User: What chemical problem does this site on the DUF4404 domain-containing protein from Thalassospira pose for an antibody Fv?

Target: MSDLTNMIAAAIEAFNTIDAKYQMADINTQAKLSDTRNQAATALVKLRDKQLEQDTSINEADIAEMDQLTAQIKNGAALQKDFADFLGILAKYVAV

Starting Fv: VH: EVQLVESGGGLVQPGGSLRLSCAASGFTDDIYFIHWVRQSPGKGLEWVARIIPLSDSTRYADSVKGRFTISADTSKNTAYLQMNSLRAEDTAIYYCSRNTVMTGQAMDYWGQGTLVTVSS VL: DIQMTQSPILLSASVGDRVTITCRASQDIGNQLAWYQQRTNGSPRLLIYSASNLHSGVPSRFSGSRSGTDFTLTISSLQPEDIADYYCQQTYSYPFTFGAGTKVEIK

Predicted complex (target, then binder):
Amino acid sequence: MSDLTNMIAAAIEAFNTIDAKYQMADINTQAKLSDTRNQAATALVKLRDKQLEQDTSINEADIAEMDQLTAQIKNGAALQKDFADFLGILAKYVAV
Amino acid sequence: EVQLVESGGGLVQPGGSLRLSCAASGFTDDIYFIHWVRQSPGKGLEWVARIIPLSDSTRYADSVKGRFTISADTSKNTAYLQMNSLRAEDTAIYYCSRNTVMTGQAMDYWGQGTLVTVSS
Amino acid sequence: DIQMTQSPILLSASVGDRVTITCRASQDIGNQLAWYQQRTNGSPRLLIYSASNLHSGVPSRFSGSRSGTDFTLTISSLQPEDIADYYCQQTYSYPFTFGAGTKVEIK
């Protein structure tokens, strides 16, 4: 599989893990973080769209960092921190 | 208007310590990155460290790892660079800079810089 | 670390000239390259991000392009206020390394 395909898979898993925590949060937390969640979702969509462009170079270290983030999320890291770290990894590749 | 103002530079002997501050104002994004970048005649521009203040996620250049600590206090809109075990090669102008997720990892605003001189 | 080899070191040109500065990465970095301007006694200012995107407020005479690992900053018509040092930076892999710089002057 290409590095882009591997990054997209890692990013989908990380986003779904964060979003599951978001959906379980109270209504005030959801309202506070809704724009941040939308940025993360948009970043994922834009990353998937790069499969159509064929000139995307993914740094393999960023794939490993995304996998590490998924492990951190499952260990109860703060939701706002999770979205910030997710966007921090993707910021090289997409603008949201 | 986005502004970054560095302070805390000065003259220090080898092995000494300094703490630099980067006071930020005018930011509208919750998610942003603060970098320290230094500039010297011998090495030119050199990236030093980065923090994501919202998450406290940090990265360091190998040349400073273990000696420098980047941190942030979001209640004061200020980032810090604690520099320990200073060496002559750490002599430089230190800039803080930022980016958001809008410009990739390119640093869209920079402070004026603060001079650090490490000399015996 | 990724080395960024910038050329020329010094560029002398006349007002109105088209000037070109190049930067070569030591490995593939995709589009992960920024260009900065630094005037005498000033701080770096972002011109171009992601190889070819013009930053807000930067004059349209500035442009960036990529061919493989070779990156080019172009000033279509040099102005007196463009006297500065110019730096490329890769943003692909930590540490984010810079080129050595190009001094642009008016002859």
């Amino acid at each position: 599989m290409s590095d882009l395909t591997n990054m997209i898979a890692a990013a989908i898993e990380a986003f779904n893990t964060i979003d599951a925590k978001y959906q379980m949060a109270d209504i005030n937390t959801q309202a506070k973080l809704s724009d941040t969640r939308n940025q993360a979702a948009t970043a994922l969509v834009k990353l998937r769209d790069k499969q159509l462009e064929q000139d995307t170079s993914i740094n393999e270290a960023d794939i490993a960092e995304m996998d590490q983030l998924t492990a951190q999320i499952k260990n109860g890291a703060a939701l706002q921190k999770d979205f910030a770290d997710f966007l921090g990894i993707l910021a090289k590749y997409v603008a949201v | 208007e986005v502004q970054l103002v560095e302070s805390g530079g000065g003259l220090v002997q080898p092995g000494g310590s300094l703490r630099l501050s980067c006071a930020a104002s005018g930011f509208t994004d919750d998610i942003y990155f603060i970098h320290w970048v230094r500039q010297s005649p011998g090495k030119g521009l050199e990236w030093v460290a980065r923090i994501i203040p919202l998450s406290d996620s940090t990265r360091y250049a190998d040349s400073v790892k273990g000696r420098f600590t980047i941190s942030a206090d979001t209640s004061k809109n200020t980032a810090y660079l604690q520099m320990n075990s200073l060496r002559a090669e750490d002599t430089a102008i230190y800039y803080c800079s930022r980016n958001t997720v809008m410009t990739g990892q390119a640093m869209d605003y920079w402070g004026q810089g603060t001079l650090v001189t490490v000399s015996s | 670390d990724i080395q960024m080899t910038q050329s020329p070191i010094l560029l002398s040109a006349s007002v109105g000239d088209r000037v070109t500065i190049t930067c070569r990465a030591s490995q593939d970095i995709g589009n992960q390259l920024a260009w900065y301007q630094q005037r005498t006694n000033g701080s770096p200012r972002l011109l171009i991000y992601s190889a070819s995107n013009l930053h807000s407020g930067v004059p349209s005479r500035f442009s960036g392009s990529r061919s493989g690992t070779d990156f080019t900053l172009t000033i279509s018509s040099l102005q007196p206020e463009d006297i500065a040092d110019y730096y490329c930076q890769q943003t692909y892999s930590y540490p984010f390394t810079f080129g050595a710089g190009t001094k642009v002057e008016i002859k």

Advisor: The Fv must cover a helical face whose alanines and glycine offer little to grip, while accommodating nearby charges and exposed loop backbone. All structures here, and all judgments of whether binding rises, falls or holds, are computed rather than measured. Numbering is sequential along each chain. Each trial edits the reference, the best design so far.

User: What does heavy-chain L54F do?

Advisor: It is expected to reduce affinity sharply. The leucine rests against target Q80 and A84, whereas the variant cannot be placed reliably. The ring may be awkward to accommodate there.

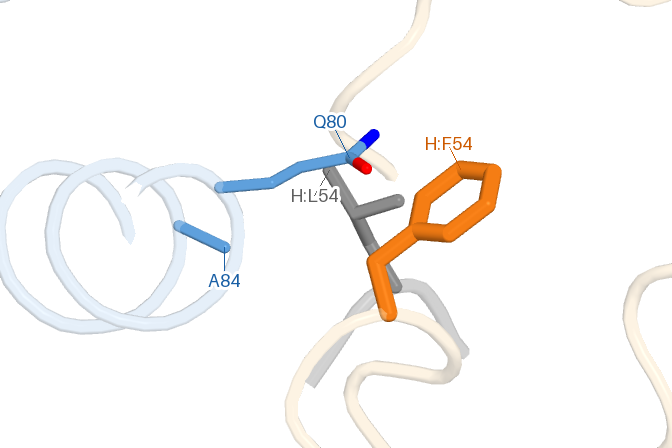
Heavy-chain L54F near target Q80 and A84, with the old side chain gray, the new one orange and target residues blue. In every panel, a dashed line is a polar contact in that particular model; the text follows the consensus of the predictions, so the two can differ.

User: And light-chain Q32N with Y92L?

Advisor: The pair comes out far behind in the prediction. Light-chain Q32 hydrogen-bonds to the backbone of target K92, while the tyrosine lies along target S57, I58 and N59, bonding to that loop's backbone. No dependable pose remains. Shorter side chains may lack reach, but neither edit is isolated.

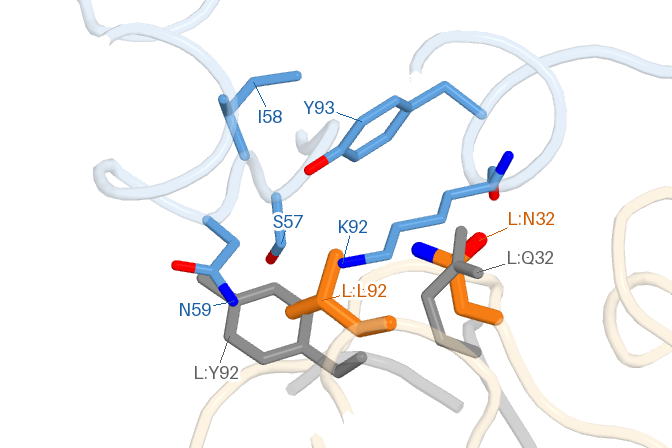
Light-chain Q32N and Y92L near target S57, I58, N59 and K92.

User: What about heavy-chain S57H with light-chain F96L?

Advisor: The modelled interface deteriorates severely. The serine grazes target D85 and the phenylalanine leans on target K92. With no trustworthy structure for the variant, the cause stays open.

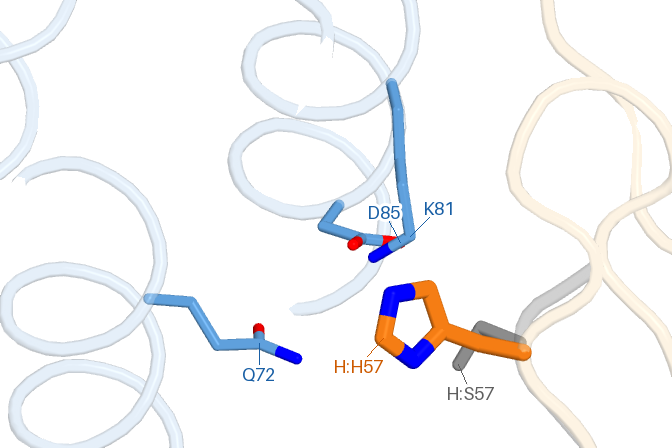
Heavy-chain S57H, overlaid on the earlier pose, near target K81 and D85.

User: How does heavy-chain F33L fare?

Advisor: It falls far behind in the prediction. The ring covers target G88 and A91, and leucine yields no reliable complex. A broad, flat side chain probably suits the shallow surface over these small residues.

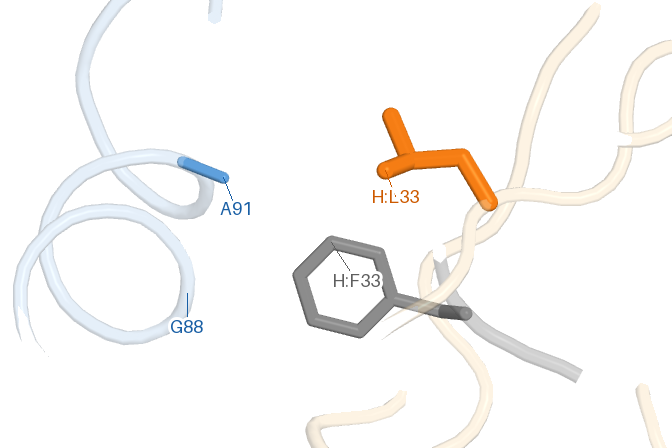
Heavy-chain F33L beside target G88 and A91.

User: And light-chain T91I?

Advisor: Predicted affinity is about unchanged. Either residue only brushes target K92, which may explain the indifference. Light-chain Q32 gains contact with target Y93, but the edit is not kept.

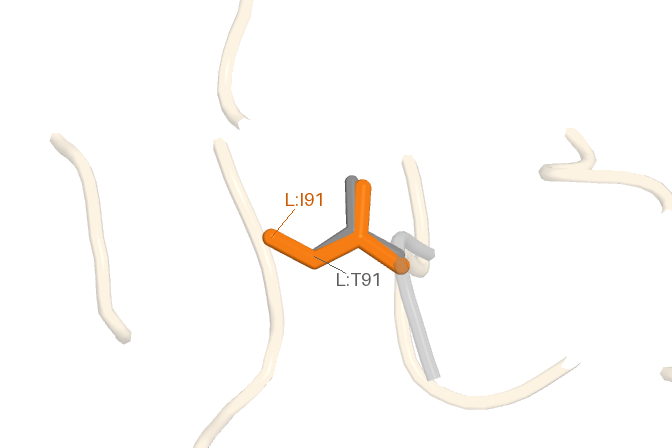
Close-up of light-chain T91I.

User: What about heavy-chain F33I with V101L?

Advisor: Together they are expected to reduce affinity greatly. They replace the ring over target G88 and A91 and the valine against target A91 and V96, leaving the pose uncertain. Both positions stay hydrophobic, suggesting that shape matters, though the effects cannot be separated.

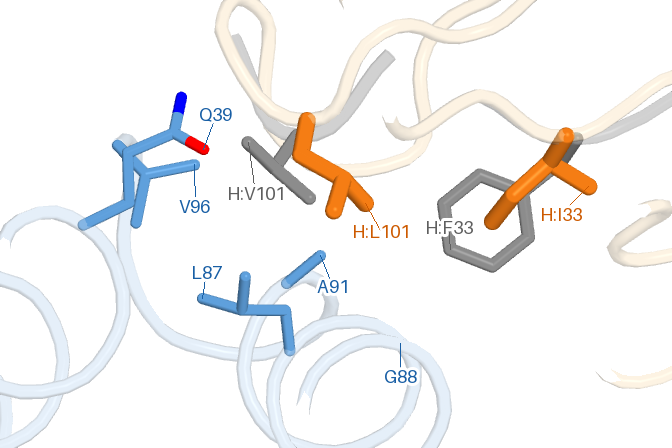
Heavy-chain F33I and V101L near target G88, A91 and V96.

User: What happens with heavy-chain S55N?

Advisor: The modelled interface deteriorates badly. Serine sits against target K81 and hydrogen-bonds to target D85, while asparagine gives no credible pose. Its longer amide may not fit the hydroxyl's bonding geometry.

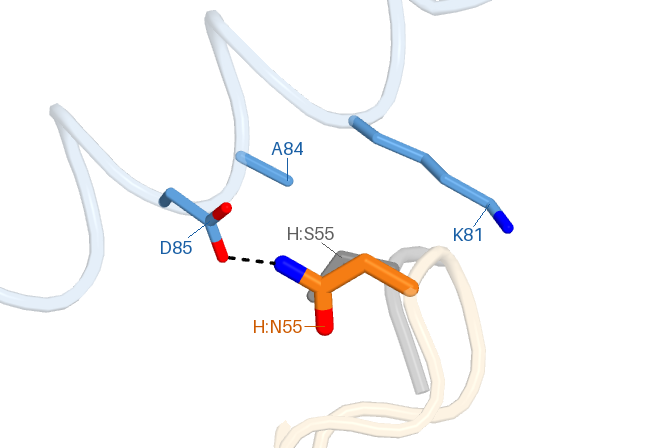
Heavy-chain S55N beside target K81, A84 and D85.

User: And light-chain G30Q?

Advisor: It comes out far behind in the prediction. Glycine hardly meets target S57, and the variant has no settled placement, so contacts explain little. The loop may need glycine's small size or backbone freedom.

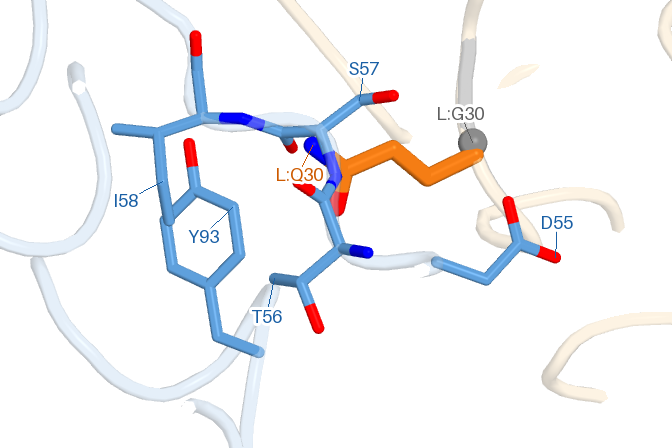
Light-chain G30Q, overlaid on the earlier pose, near target D55, S57 and I58.

User: What does light-chain Q32F do?

Advisor: It is expected to reduce affinity steeply. Glutamine contacts target K92 and bonds to its backbone, while the variant cannot be positioned with confidence. A rigid, nonpolar ring may fit poorly beside that backbone.

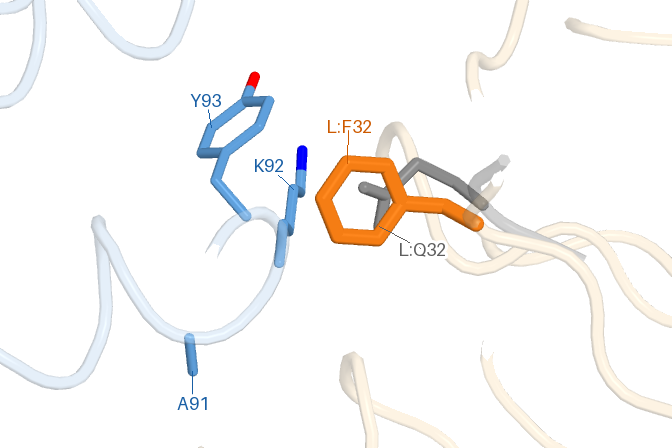
Light-chain Q32F, overlaid on the earlier pose, near target A91, K92 and Y93.

User: How about heavy-chain M102S?

Advisor: It comes out ahead in the prediction and becomes the reference. Both residues only skim target A95 and V96, and light-chain F96 loses its packing against target K92, so contacts do not explain the gain. A small polar residue may suit a spot where methionine buries little.

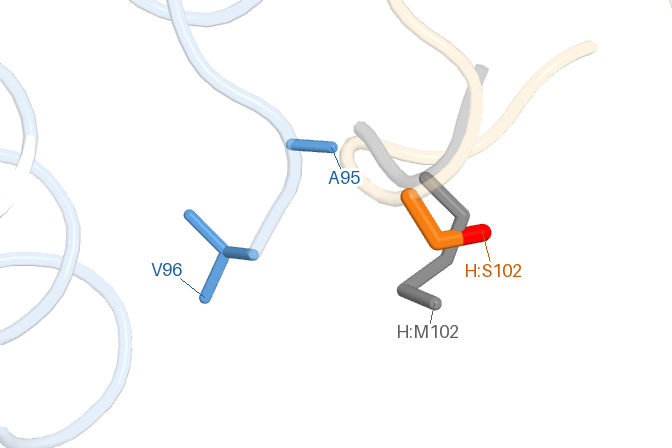
Heavy-chain M102S near target A95 and V96.

User: And heavy-chain S55K with light-chain Y92N?

Advisor: The modelled interface deteriorates greatly. Lysine replaces the hydroxyl that bonds to target D85 and brings positive charge near target K81, while asparagine removes the ring along target S57 to N59. Either could explain why no convincing pose emerges.

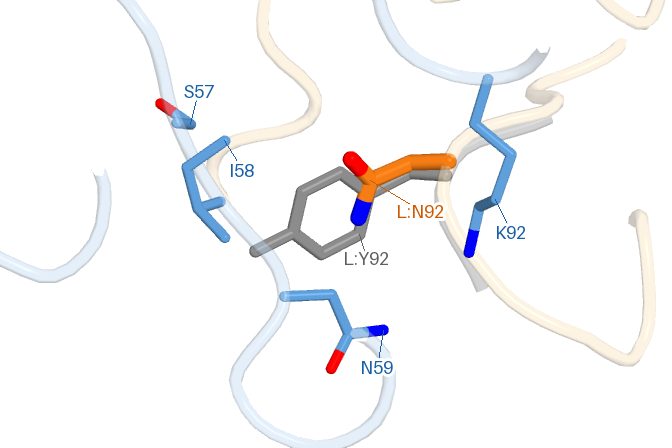
Light-chain Y92N, overlaid on the earlier pose, near target S57, I58, N59 and K92.

User: What about heavy-chain V101A?

Advisor: The prediction puts it far behind. Valine nestles against target A91 and V96, with a backbone hydrogen bond to the latter, and alanine gives no reliable arrangement. Alanine has the same backbone groups, so valine's branched side chain probably helps seat the loop.

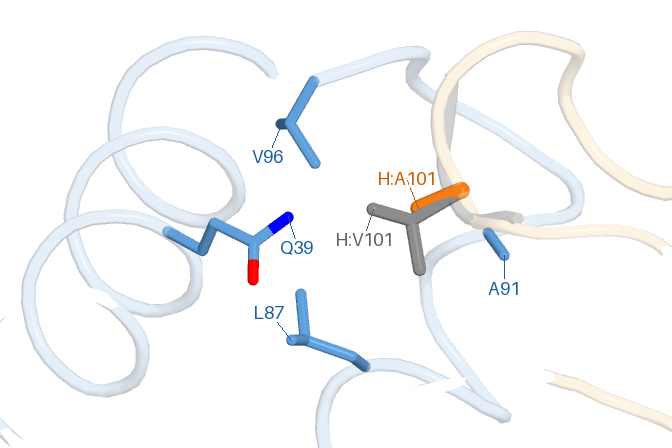
Heavy-chain V101A near target L87, A91 and V96.

User: What does light-chain Y92F do?

Advisor: It is expected to enhance affinity and is carried forward. The ring still lies along target S57, I58 and N59, and its backbone still bonds to target N59 and K92. Light-chain F96 also regains contact with target K92. The hydroxyl's bonds to the backbone of target I58 and N59 vanish, so perhaps they do not repay the cost of stripping water from it.

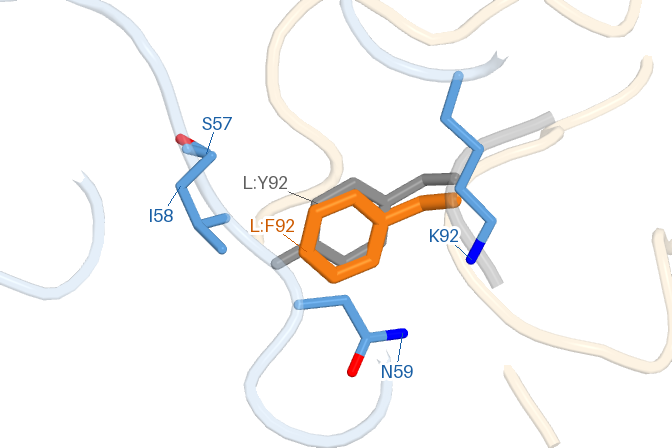
Light-chain Y92F beside target S57, I58, N59 and K92.

User: And heavy-chain I31F?

Advisor: The modelled interface improves, making this the reference. Isoleucine contacts target T36, A84 and L87, while phenylalanine trades T36 for G88, plausibly covering the flat helix face better. The backbone of heavy-chain L54 gains a hydrogen bond to target Q80, and light-chain F96 again loses its packing against target K92.

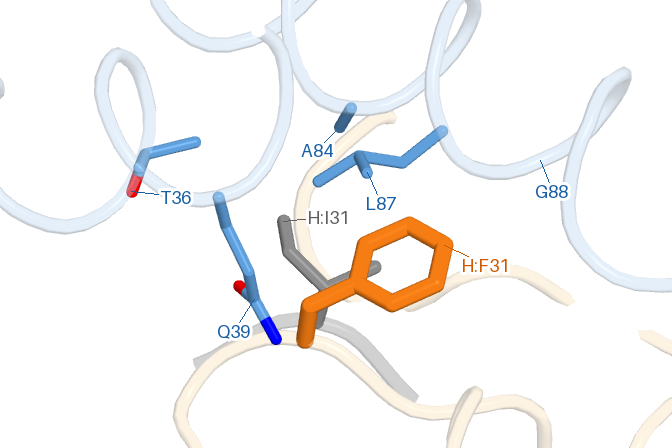
Heavy-chain I31F near target T36, A84, L87 and G88.

User: What about heavy-chain L54F with light-chain F92L?

Advisor: This trial comes out far behind in the prediction. Heavy-chain F54 keeps target Q80 but leaves A84 for L33 and T36. Light-chain L92 gives up target S57, I58 and N59 for Y93, retaining its backbone bond to target K92. Heavy-chain F31 also slips off target G88. Either edit could be responsible.

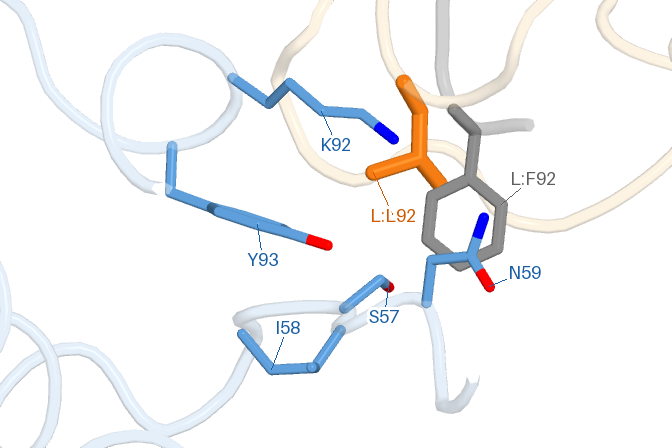
Light-chain F92L near target S57, I58, N59 and Y93.

User: And heavy-chain Q105H with light-chain F92L?

Advisor: They are expected to reduce affinity substantially. Glutamine contacts target A91 and K92, histidine only K92. Leucine touches target N59 and Y93 but loses S57, I58 and the backbone bond to N59. The recurring loss of loop contact casts suspicion on leucine, without isolating it.

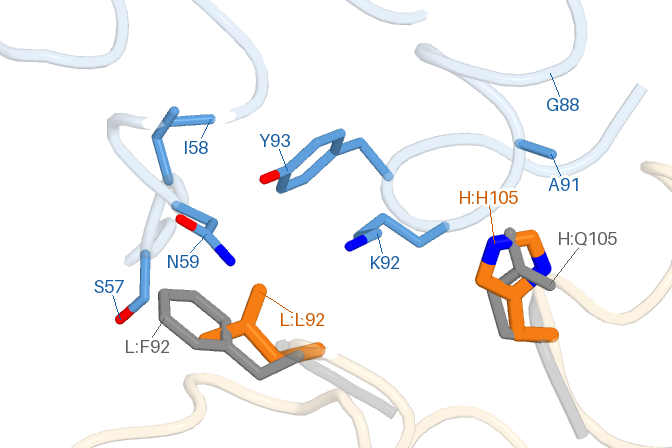
Heavy-chain Q105H and light-chain F92L near target N59, A91, K92 and Y93.

User: How do heavy-chain G104A and Q105G fare?

Advisor: The modelled interface improves, and both join the reference. Heavy-chain position 104 goes from grazing target A91 to a backbone-to-backbone hydrogen bond with target V94. Its neighbour at 105 exchanges packing against target A91 and K92 for the same kind of bond with A91. Removing the glutamine may let the main chains approach, but the credit belongs to the pair.

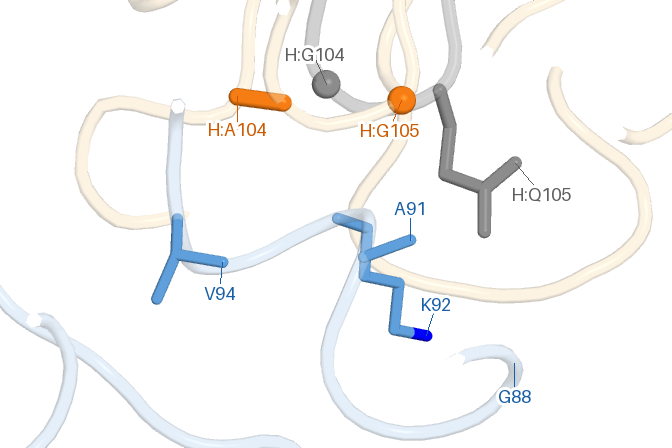
Heavy-chain G104A and Q105G near target A91, K92 and V94.

User: Which design is best overall?

Advisor: The one with heavy-chain I31F, M102S, G104A and Q105G plus light-chain Y92F. It comes out far ahead of the start in the prediction, with a confidently modelled interface.

Final Fv: VH: EVQLVESGGGLVQPGGSLRLSCAASGFTDDFYFIHWVRQSPGKGLEWVARIIPLSDSTRYADSVKGRFTISADTSKNTAYLQMNSLRAEDTAIYYCSRNTVSTAGAMDYWGQGTLVTVSS VL: DIQMTQSPILLSASVGDRVTITCRASQDIGNQLAWYQQRTNGSPRLLIYSASNLHSGVPSRFSGSRSGTDFTLTISSLQPEDIADYYCQQTFSYPFTFGAGTKVEIK

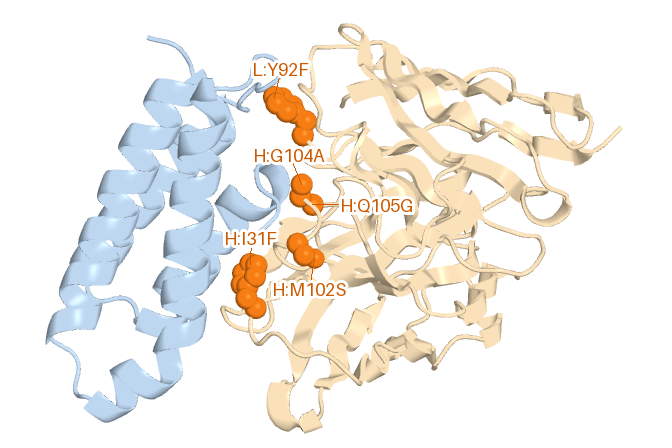
The final complex, with the target pale blue, the binder pale orange and side chains that differ from the start as orange spheres.

User: What does this target want from a binder?

Advisor: The predictions favor flat hydrophobic cover: phenylalanines at heavy-chain 31 and 33 over target A84, L87, G88 and A91, and another at light-chain 92 along target S57 to N59. Aliphatic side chains flank the helix patch, with heavy-chain L54 against target Q80 and A84, and heavy-chain V101 against target V96. Small residues are favored at heavy-chain 102, 104 and 105, in a loop that bonds backbone to backbone with the target.

Among polar contacts, the predictions favor serine at heavy-chain 55, which joins heavy-chain S57 in bonding to target D85. Heavy-chain R59 forms a salt bridge with target E65, and light-chain D28 bonds to target S57, though no trial tests either.

The predictions argue against enlarging heavy-chain L54 or S55 or light-chain G30, putting a ring at light-chain 32, and trimming heavy-chain F33 or V101. Removing the ring at light-chain 92 also looks unfavorable, although that evidence comes only from combined edits.